The target is a lipoyl-binding domain-containing protein from Chloroflexota.

Target sequence: MALIEVKMPKYGMTMTHGIIAKWHVSEGDHIEKGQPLLTIETEKVSTDLEAPASGTVVELTFAQDDEAEVGAVIAYIEES

Starting minibinder sequence: DAIERQMRAAVRWILRQGPNAQRYASEAFAAFYLYLRRELAEAERELAEGRISEREYERRRAEVERHMASLHARFKGLWRRLRAR

Computed backbone of the complex, before any changes:
């Protein structure tokens, strides 16, 4: 069993944070690698972040409309 | 209950931290979650190997589930408090 940290990615050199525009999953959901987890909004782009692994969504650490710094853990996935 | 005391102490300590509090919270959540998952895996292994009864396994599983629920509840409160800063 592996616990995967999903972190706010850096989309540009000057990006320091992103907004969680929408969660596409809920805690307890099963997800597949490549499945969209959330929409991240920045000053320049709005794009989906995909699941890095298949498994179960354990915890979402930020809510919709929250701001998260680049590198912050925003979700945990228990890989199956 | 040692793990409940450890969770409570960790949350209290994290709330006193400044800009690194979010990182400390993430690290603590992962550590407690993995500890509880290992406890459950050990109980499952012991049952499969015949070292404990089904009754003892159910007791240990229920204890892990109680602590897991406590972990999620405590950290939901913690995430919210840290975001409000």
């Amino acid at each position: 069993m592996a616990l995967i940290e999903v972190k706010m990615p850096k989309y540009g050199m000057t990006m320091t944070h992103g907004i969680i525009a929408k969660w596409h999953v809920s805690e307890g959901d099963h997800i597949e690698k490549g499945q969209p987890l959330l929409t991240i909004e920045t000053e320049k782009v709005s794009t989906d972040l995909e699941a890095p692994a298949s498994g179960t969504v354990v915890e979402l650490t930020f809510a919709q409309d929250d701001e998260a710094e680049v590198g912050a853990v925003i979700a945990y996935i228990e890989e199956s | 209950d040692a793990i409940e005391r450890q969770m409570r102490a960790a949350v209290r300590w994290i709330l006193r931290q400044g800009p690194n509090a979010q990182r400390y919270a993430s690290e603590a959540f992962a550590a407690f979650y993995l500890y509880l998952r290992r406890e459950l895996a050990e109980a499952e292994r012991e049952l499969a190997e015949g070292r404990i009864s089904e009754r003892e396994y159910e007791r240990r599983r229920a204890e892990v589930e109680r602590h897991m629920a406590s972990l999620h509840a405590r950290f939901k409160g913690l995430w919210r408090r840290l975001r409000a800063r």

All structures and binding outcomes here are computed predictions, with no experiment behind them.

On the binder's third helix, His72 rests against the target's Val58 and hydrogen-bonds to its Glu59. Does mutating histidine 72 to valine leave predicted binding better or worse than in the starting design, the first incumbent?

Far worse. Val72 only grazes Glu59, losing both the hydrogen bond and the Val58 contact. A short, nonpolar side chain probably lacks the reach and the hydrogen-bond donor that this site rewards.

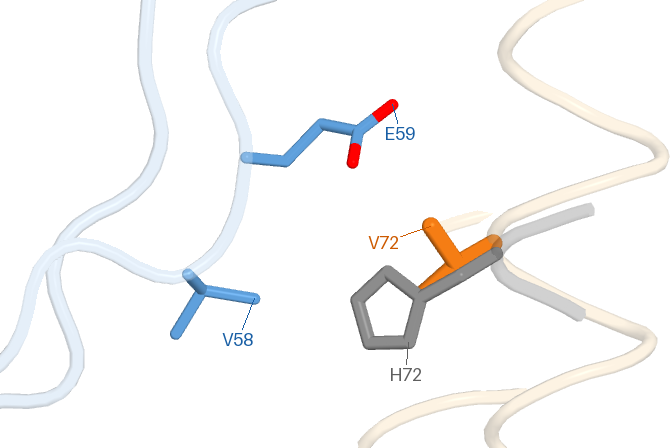
Histidine 72 to valine beside target Val58 and Glu59, with the old side chain gray, the new one orange and target residues blue. Dashes in these pictures mark polar contacts in a single prediction; the text goes by what most predictions agree on, which may be fewer bonds.

Arg55, also on the binder's third helix, has no lasting contact with the target. What is the call on arginine 55 to glutamate: keep, cut or indifferent?

Indifferent; predicted binding is about flat, so the incumbent stays. Glu55 does not engage the target either, which may explain why reversing the charge matters so little.

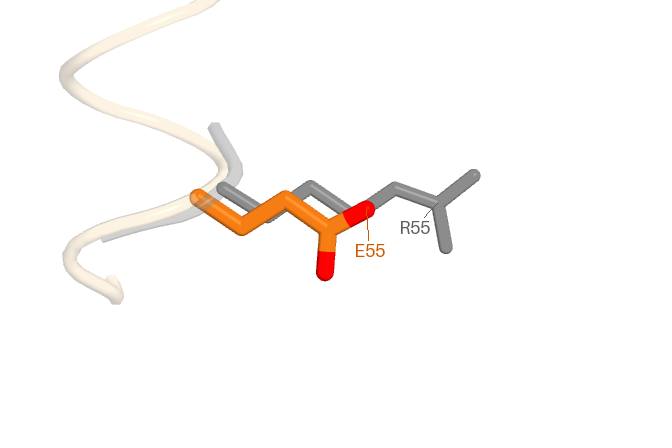
Arginine 55 to glutamate, with no target residue near enough to draw.

On the binder's second helix, Arg37 lies against the target's Met1 and forms a salt bridge with its Glu78. Should arginine 37 to phenylalanine be avoided?

Yes, predicted binding drops sharply, and the mutant cannot be placed on the target reliably. An uncharged ring cannot form a salt bridge, so losing the pairing with Glu78 is a likely cause.

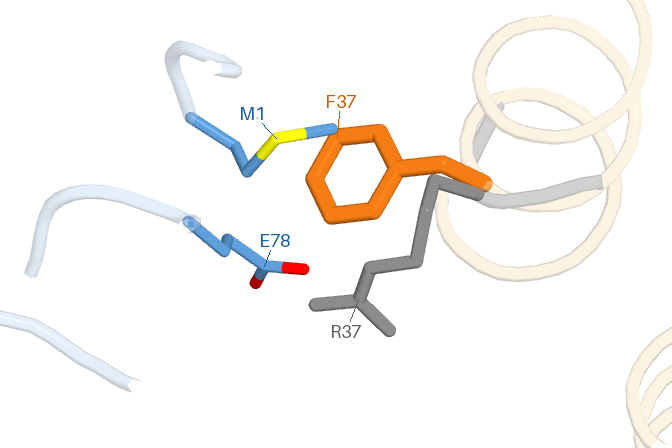
Arginine 37 to phenylalanine, laid onto the earlier design's pose, with target Met1 and Glu78.

On the second helix, the binder's Glu27 brushes the target's Tyr76, and Ala30 sits against that same ring. Would glutamate 27 to lysine, together with alanine 30 to glutamine, likely compromise the modelled hold?

Yes, the hold is predicted to weaken. Lys27 has no steady partner, while Gln30 touches the target's Leu3 and Tyr76 and hydrogen-bonds to its Glu5. However, binder Ser26 loses target Val73, and binder Leu34 loses Leu3. The longer glutamine may unsettle the helix's fit, though the two mutations cannot be judged separately.

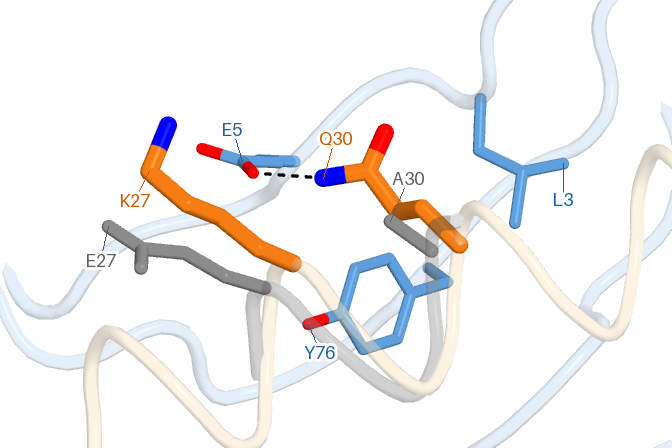
Alanine 30 to glutamine and glutamate 27 to lysine, with target Leu3, Glu5 and Tyr76.

Lys76, on the binder's third helix, forms salt bridges with the target's Glu27 and Glu59 and hydrogen-bonds to the backbone of its Leu60. Does lysine 76 to arginine sacrifice predicted binding strength?

Yes, strength is sacrificed in the model. Arg76 keeps the positive charge but makes only glancing contact with the glutamates and loses the backbone bond. Lysine's compact tip probably fits among these partners in a way that arginine's broad, flat end cannot.

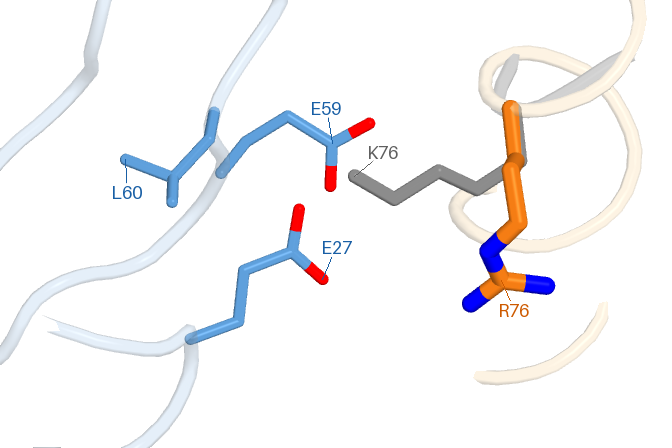
Lysine 76 to arginine, with target Glu27, Glu59 and Leu60.

Phe29, on the binder's second helix, covers the target's Val58, Glu59 and Tyr76. Arg83, on the third, hydrogen-bonds to the target's Thr61 backbone, leans on Phe62 and makes a salt bridge with Asp66. Should a mutant combining phenylalanine 29 to glutamine with arginine 83 to phenylalanine be a priority to make?

No; predicted binding falls steeply, and no dependable bound arrangement emerges. The mutant gives up both a central aromatic contact and a charge pair, and either loss could be responsible.

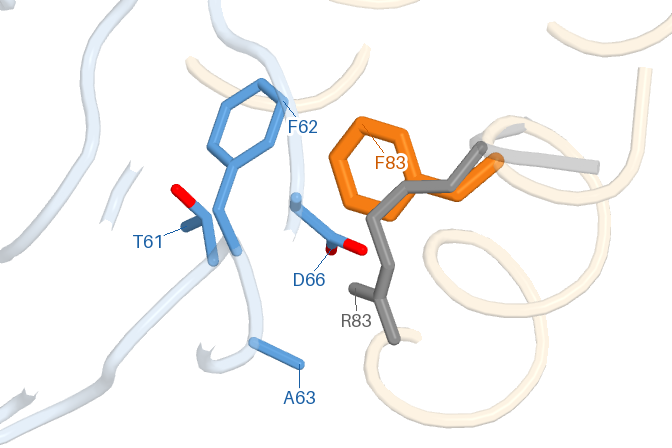
Arginine 83 to phenylalanine, laid onto the earlier design's pose, with target Thr61, Phe62, Ala63 and Asp66.

The binder's Ala30 meets the target's Tyr76 with just a methyl group. Is predicted binding better or worse with alanine 30 to phenylalanine?

Much worse, and the model no longer settles on how the proteins meet. The second helix seems to approach the target too closely here to leave room for a ring.

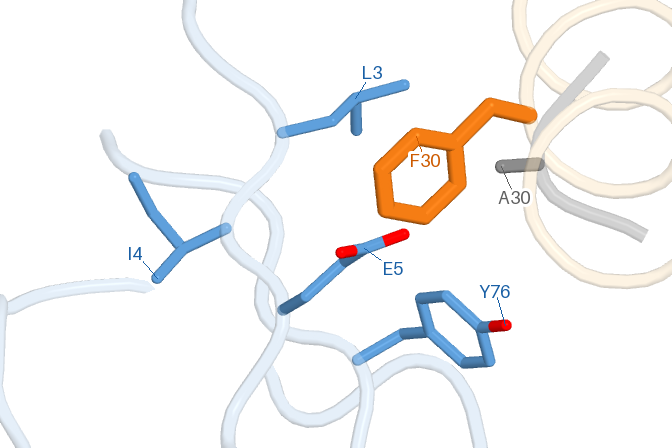
Alanine 30 to phenylalanine, with target Leu3, Ile4, Glu5 and Tyr76.

On the binder's third helix, Phe75 just skims the target's Glu59, while Arg83 engages its Thr61, Phe62 and Asp66. Keep, cut or indifferent: phenylalanine 75 to arginine with arginine 83 to tyrosine?

Cut; predicted binding worsens greatly, and the mutant's placement is uncertain. Tyrosine cannot replace the salt bridge to Asp66, and losing Phe75 might disturb the binder's own packing. This mutant does not separate those possibilities.

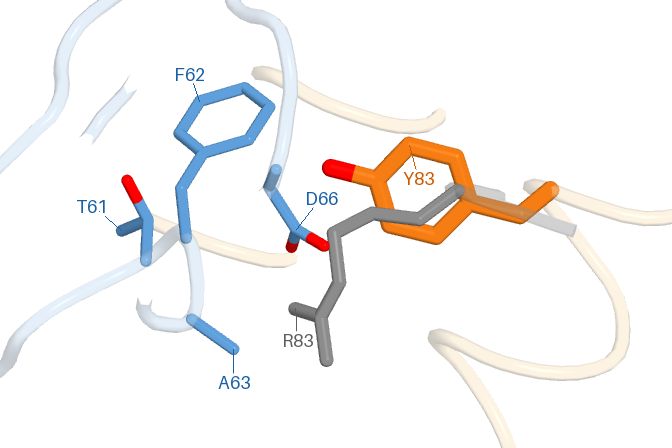
Arginine 83 to tyrosine, with target Thr61, Phe62, Ala63 and Asp66.

The binder's His72 touches target Val58 and hydrogen-bonds to Glu59. Is histidine 72 to tyrosine a mutation to avoid?

Yes, it brings a large predicted drop. Tyr72 still contacts Val58, but the bond to Glu59 is gone, as it was with valine. That shared loss suggests the site needs a precisely placed donor, which tyrosine's more distant hydroxyl does not supply.

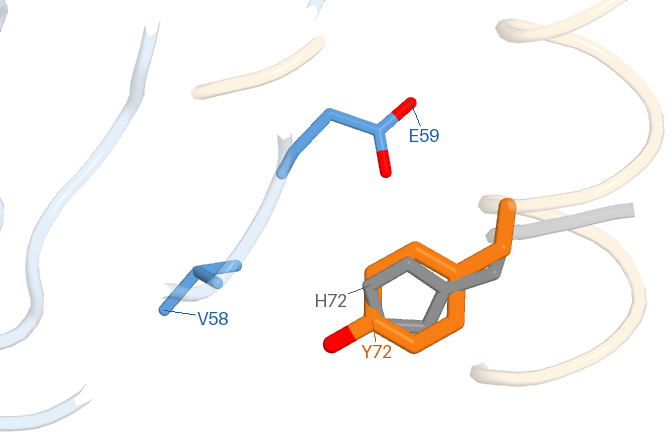
Histidine 72 to tyrosine, with target Val58 and Glu59.

Neither Val11 on the binder's first helix nor His67 on its third keeps up any contact with the target. Would valine 11 to isoleucine plus histidine 67 to serine be expected to loosen the hold?

No; the predicted hold tightens, and this mutant becomes the incumbent, carrying both mutations forward. Neither new residue engages the target, so the contacts do not explain the gain. An effect within the binder's fold is possible, but neither mutation can be credited alone.

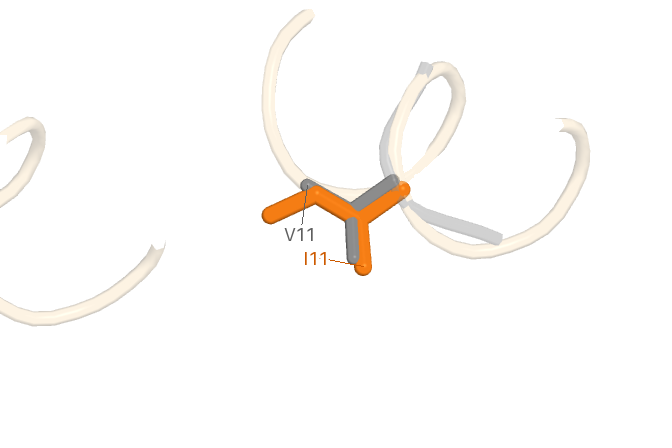
Valine 11 to isoleucine, with no target residue close enough to show.

Arg16, on the binder's first helix, likewise has no regular partner on the target. Does arginine 16 to glycine cost predicted binding strength?

No, predicted strength improves, and Gly16 joins the incumbent. It makes no steady target contact either, leaving the reason unclear.

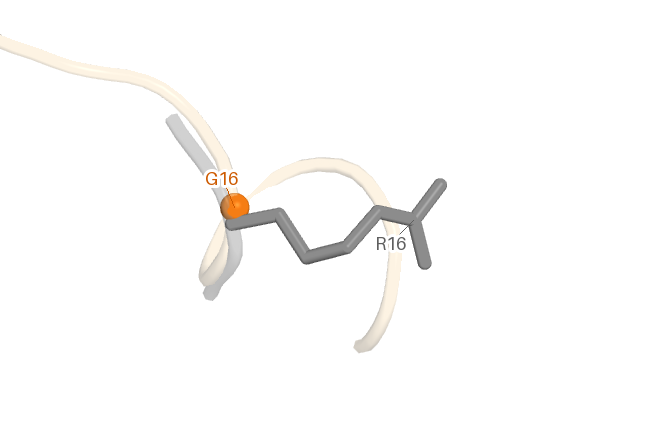
Arginine 16 to glycine, with no target residue within drawing range.

Gln22, on the binder's second helix, rests against the target's Phe62. Does glutamine 22 to arginine deserve priority when choosing binders to make?

Yes; predicted binding rises, and this mutant takes over as incumbent. Arg22 keeps the Phe62 contact and adds a hydrogen bond to the target's Thr61 backbone, while binder Arg83 lets go of both residues. Arginine's length and donor-rich tip may serve this loop better from position 22, leaving Arg83 to pair with target Asp66.

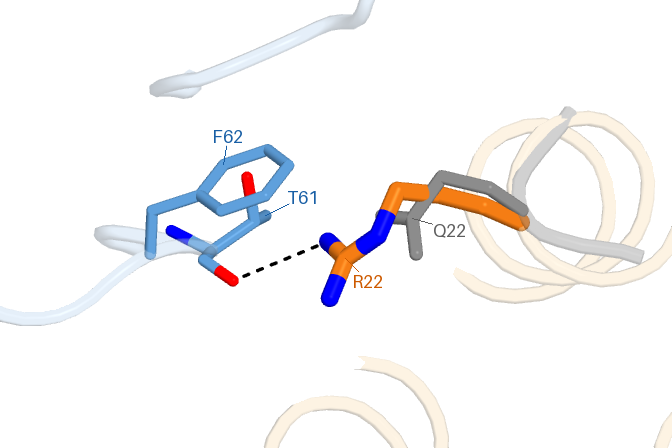
Glutamine 22 to arginine, with target Thr61 and Phe62.

The binder's Arg22 now holds target Thr61 and Phe62, and Ala30 still meets target Tyr76. Do arginine 22 to leucine and alanine 30 to valine together make predicted binding better or worse?

Far worse. Leu22 loses touch with the target, and binder Arg83 returns to Thr61 and Phe62. Val30 reaches target Leu3 as well as Tyr76, but binder Ser26 and Leu34 lose their contacts with Val73 and Leu3, just as in the Gln30 mutant. Crowding at position 30, the loss of Arg22, or both could be to blame.

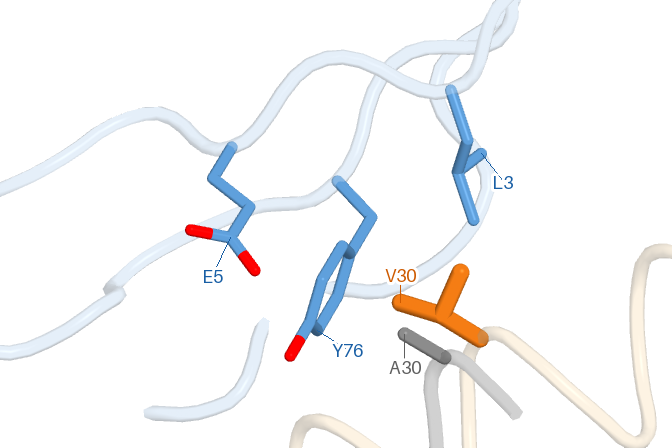
Alanine 30 to valine, with target Leu3, Glu5 and Tyr76.

The binder's Arg37 still touches target Met1 and pairs with Glu78. Is arginine 37 to asparagine one to keep, cut or treat with indifference?

Cut; predicted binding is much poorer, with no trustworthy model of the complex. Asparagine is polar but short and neutral, so polarity alone apparently cannot replace a charge that reaches Glu78.

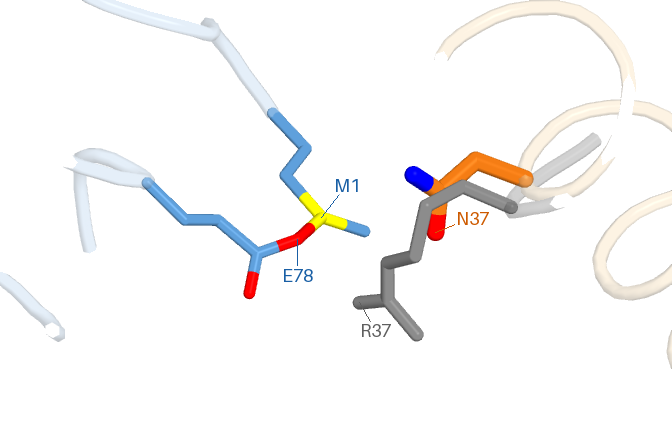
Arginine 37 to asparagine, with target Met1 and Glu78.

At the same site, where binder Arg37 spans target Met1 and Glu78, should arginine 37 to tyrosine be avoided?

Yes, predicted binding falls a long way. Tyr37 keeps the Met1 contact but has no salt bridge, and binder Tyr33 shifts its packing from Glu78 toward Met1. Phenylalanine, asparagine and tyrosine all lack a positive charge, which points to the Glu78 pairing as arginine's key contribution.

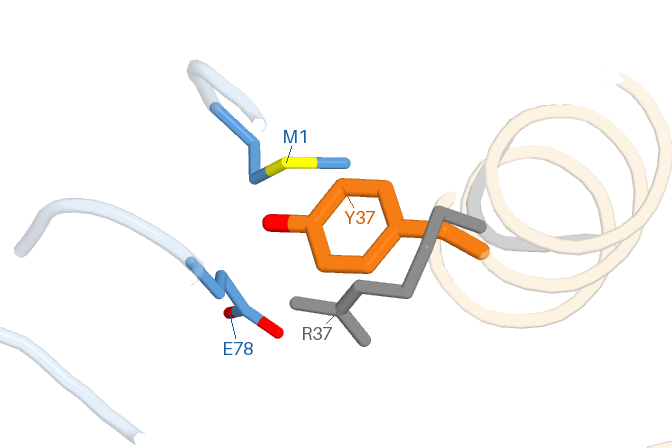
Arginine 37 to tyrosine, with target Met1 and Glu78.

Trp79, on the binder's third helix, lies over the target's Glu59 and Thr61 and hydrogen-bonds to Glu59. Would tryptophan 79 to valine likely compromise the modelled hold?

Yes, severely. Val79 retains only Thr61. Elsewhere, binder Arg22 loses its bond to the target backbone, and binder Ala30 and Leu34 come away from Tyr76 and Leu3. Tryptophan's broad ring and NH donor probably help seat the whole interface.

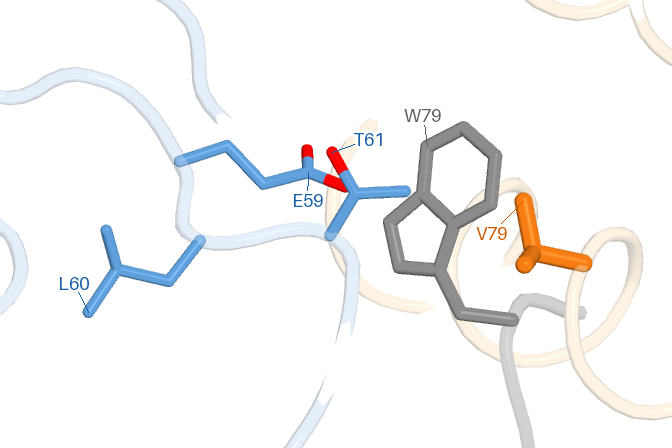
Tryptophan 79 to valine, with target Glu59, Leu60 and Thr61.

The binder's Arg22 engages target Thr61 and Phe62, while the binder's Glu27 lightly touches target Tyr76. Does arginine 22 to lysine with glutamate 27 to alanine sacrifice predicted strength?

Yes, a great deal of it. Lys22 leaves Thr61 and Phe62 and merely brushes target Glu69, while Ala27 has no steady contact. Binder Ser26, Ala30 and Leu34 also lose packing contacts. Charge alone may not be enough at position 22, although the alanine could share the blame.

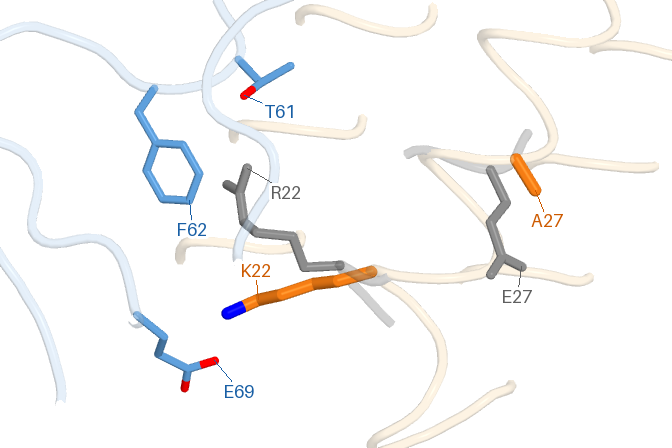
Arginine 22 to lysine and glutamate 27 to alanine, with target Thr61, Phe62 and Glu69.

The best design overall carries valine 11 to isoleucine, arginine 16 to glycine, glutamine 22 to arginine and histidine 67 to serine. Its interface is confidently modelled, and it is predicted to bind far better than the starting design.

Final sequence: DAIERQMRAAIRWILGQGPNARRYASEAFAAFYLYLRRELAEAERELAEGRISEREYERRRAEVERSMASLHARFKGLWRRLRAR

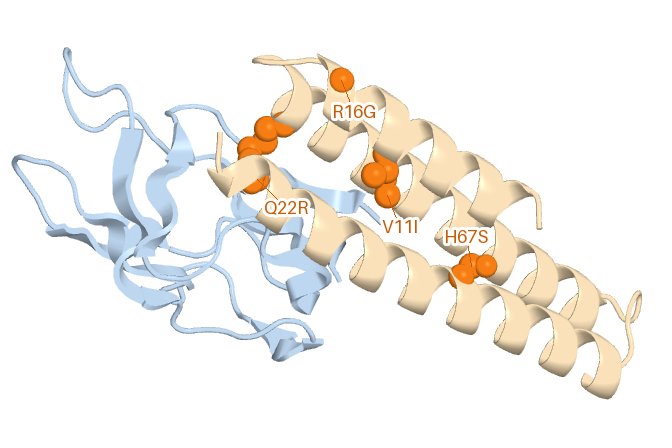
The final complex, with the target pale blue, the binder pale orange and side chains that differ from the start as orange spheres.

For this target, the predictions favor a close-fitting, largely hydrophobic second helix flanked by well-placed charges and hydrogen-bond donors. Binder Phe29, Tyr33 and Leu34 cover target Leu3, Val58 and Tyr76, with Ser26 against Val73, though none of these binder residues was mutated alone. Position 30 appears best kept as small as alanine.

Around that patch, the predictions favor arginine at binder position 37 for target Glu78, lysine at 76 for target Glu27 and Glu59, and histidine at 72 and tryptophan at 79 as donors to Glu59. Arginine at 22 suits the target's Thr61 backbone and Phe62. Arginine at 83 pairs with target Asp66, although it was only replaced alongside other mutations. The changes to avoid are added bulk at position 30, neutral replacements for the salt-bridging residues, and swaps that lose a hydrogen bond to Glu59, even one as conservative as lysine 76 to arginine, which gives up its salt bridge there.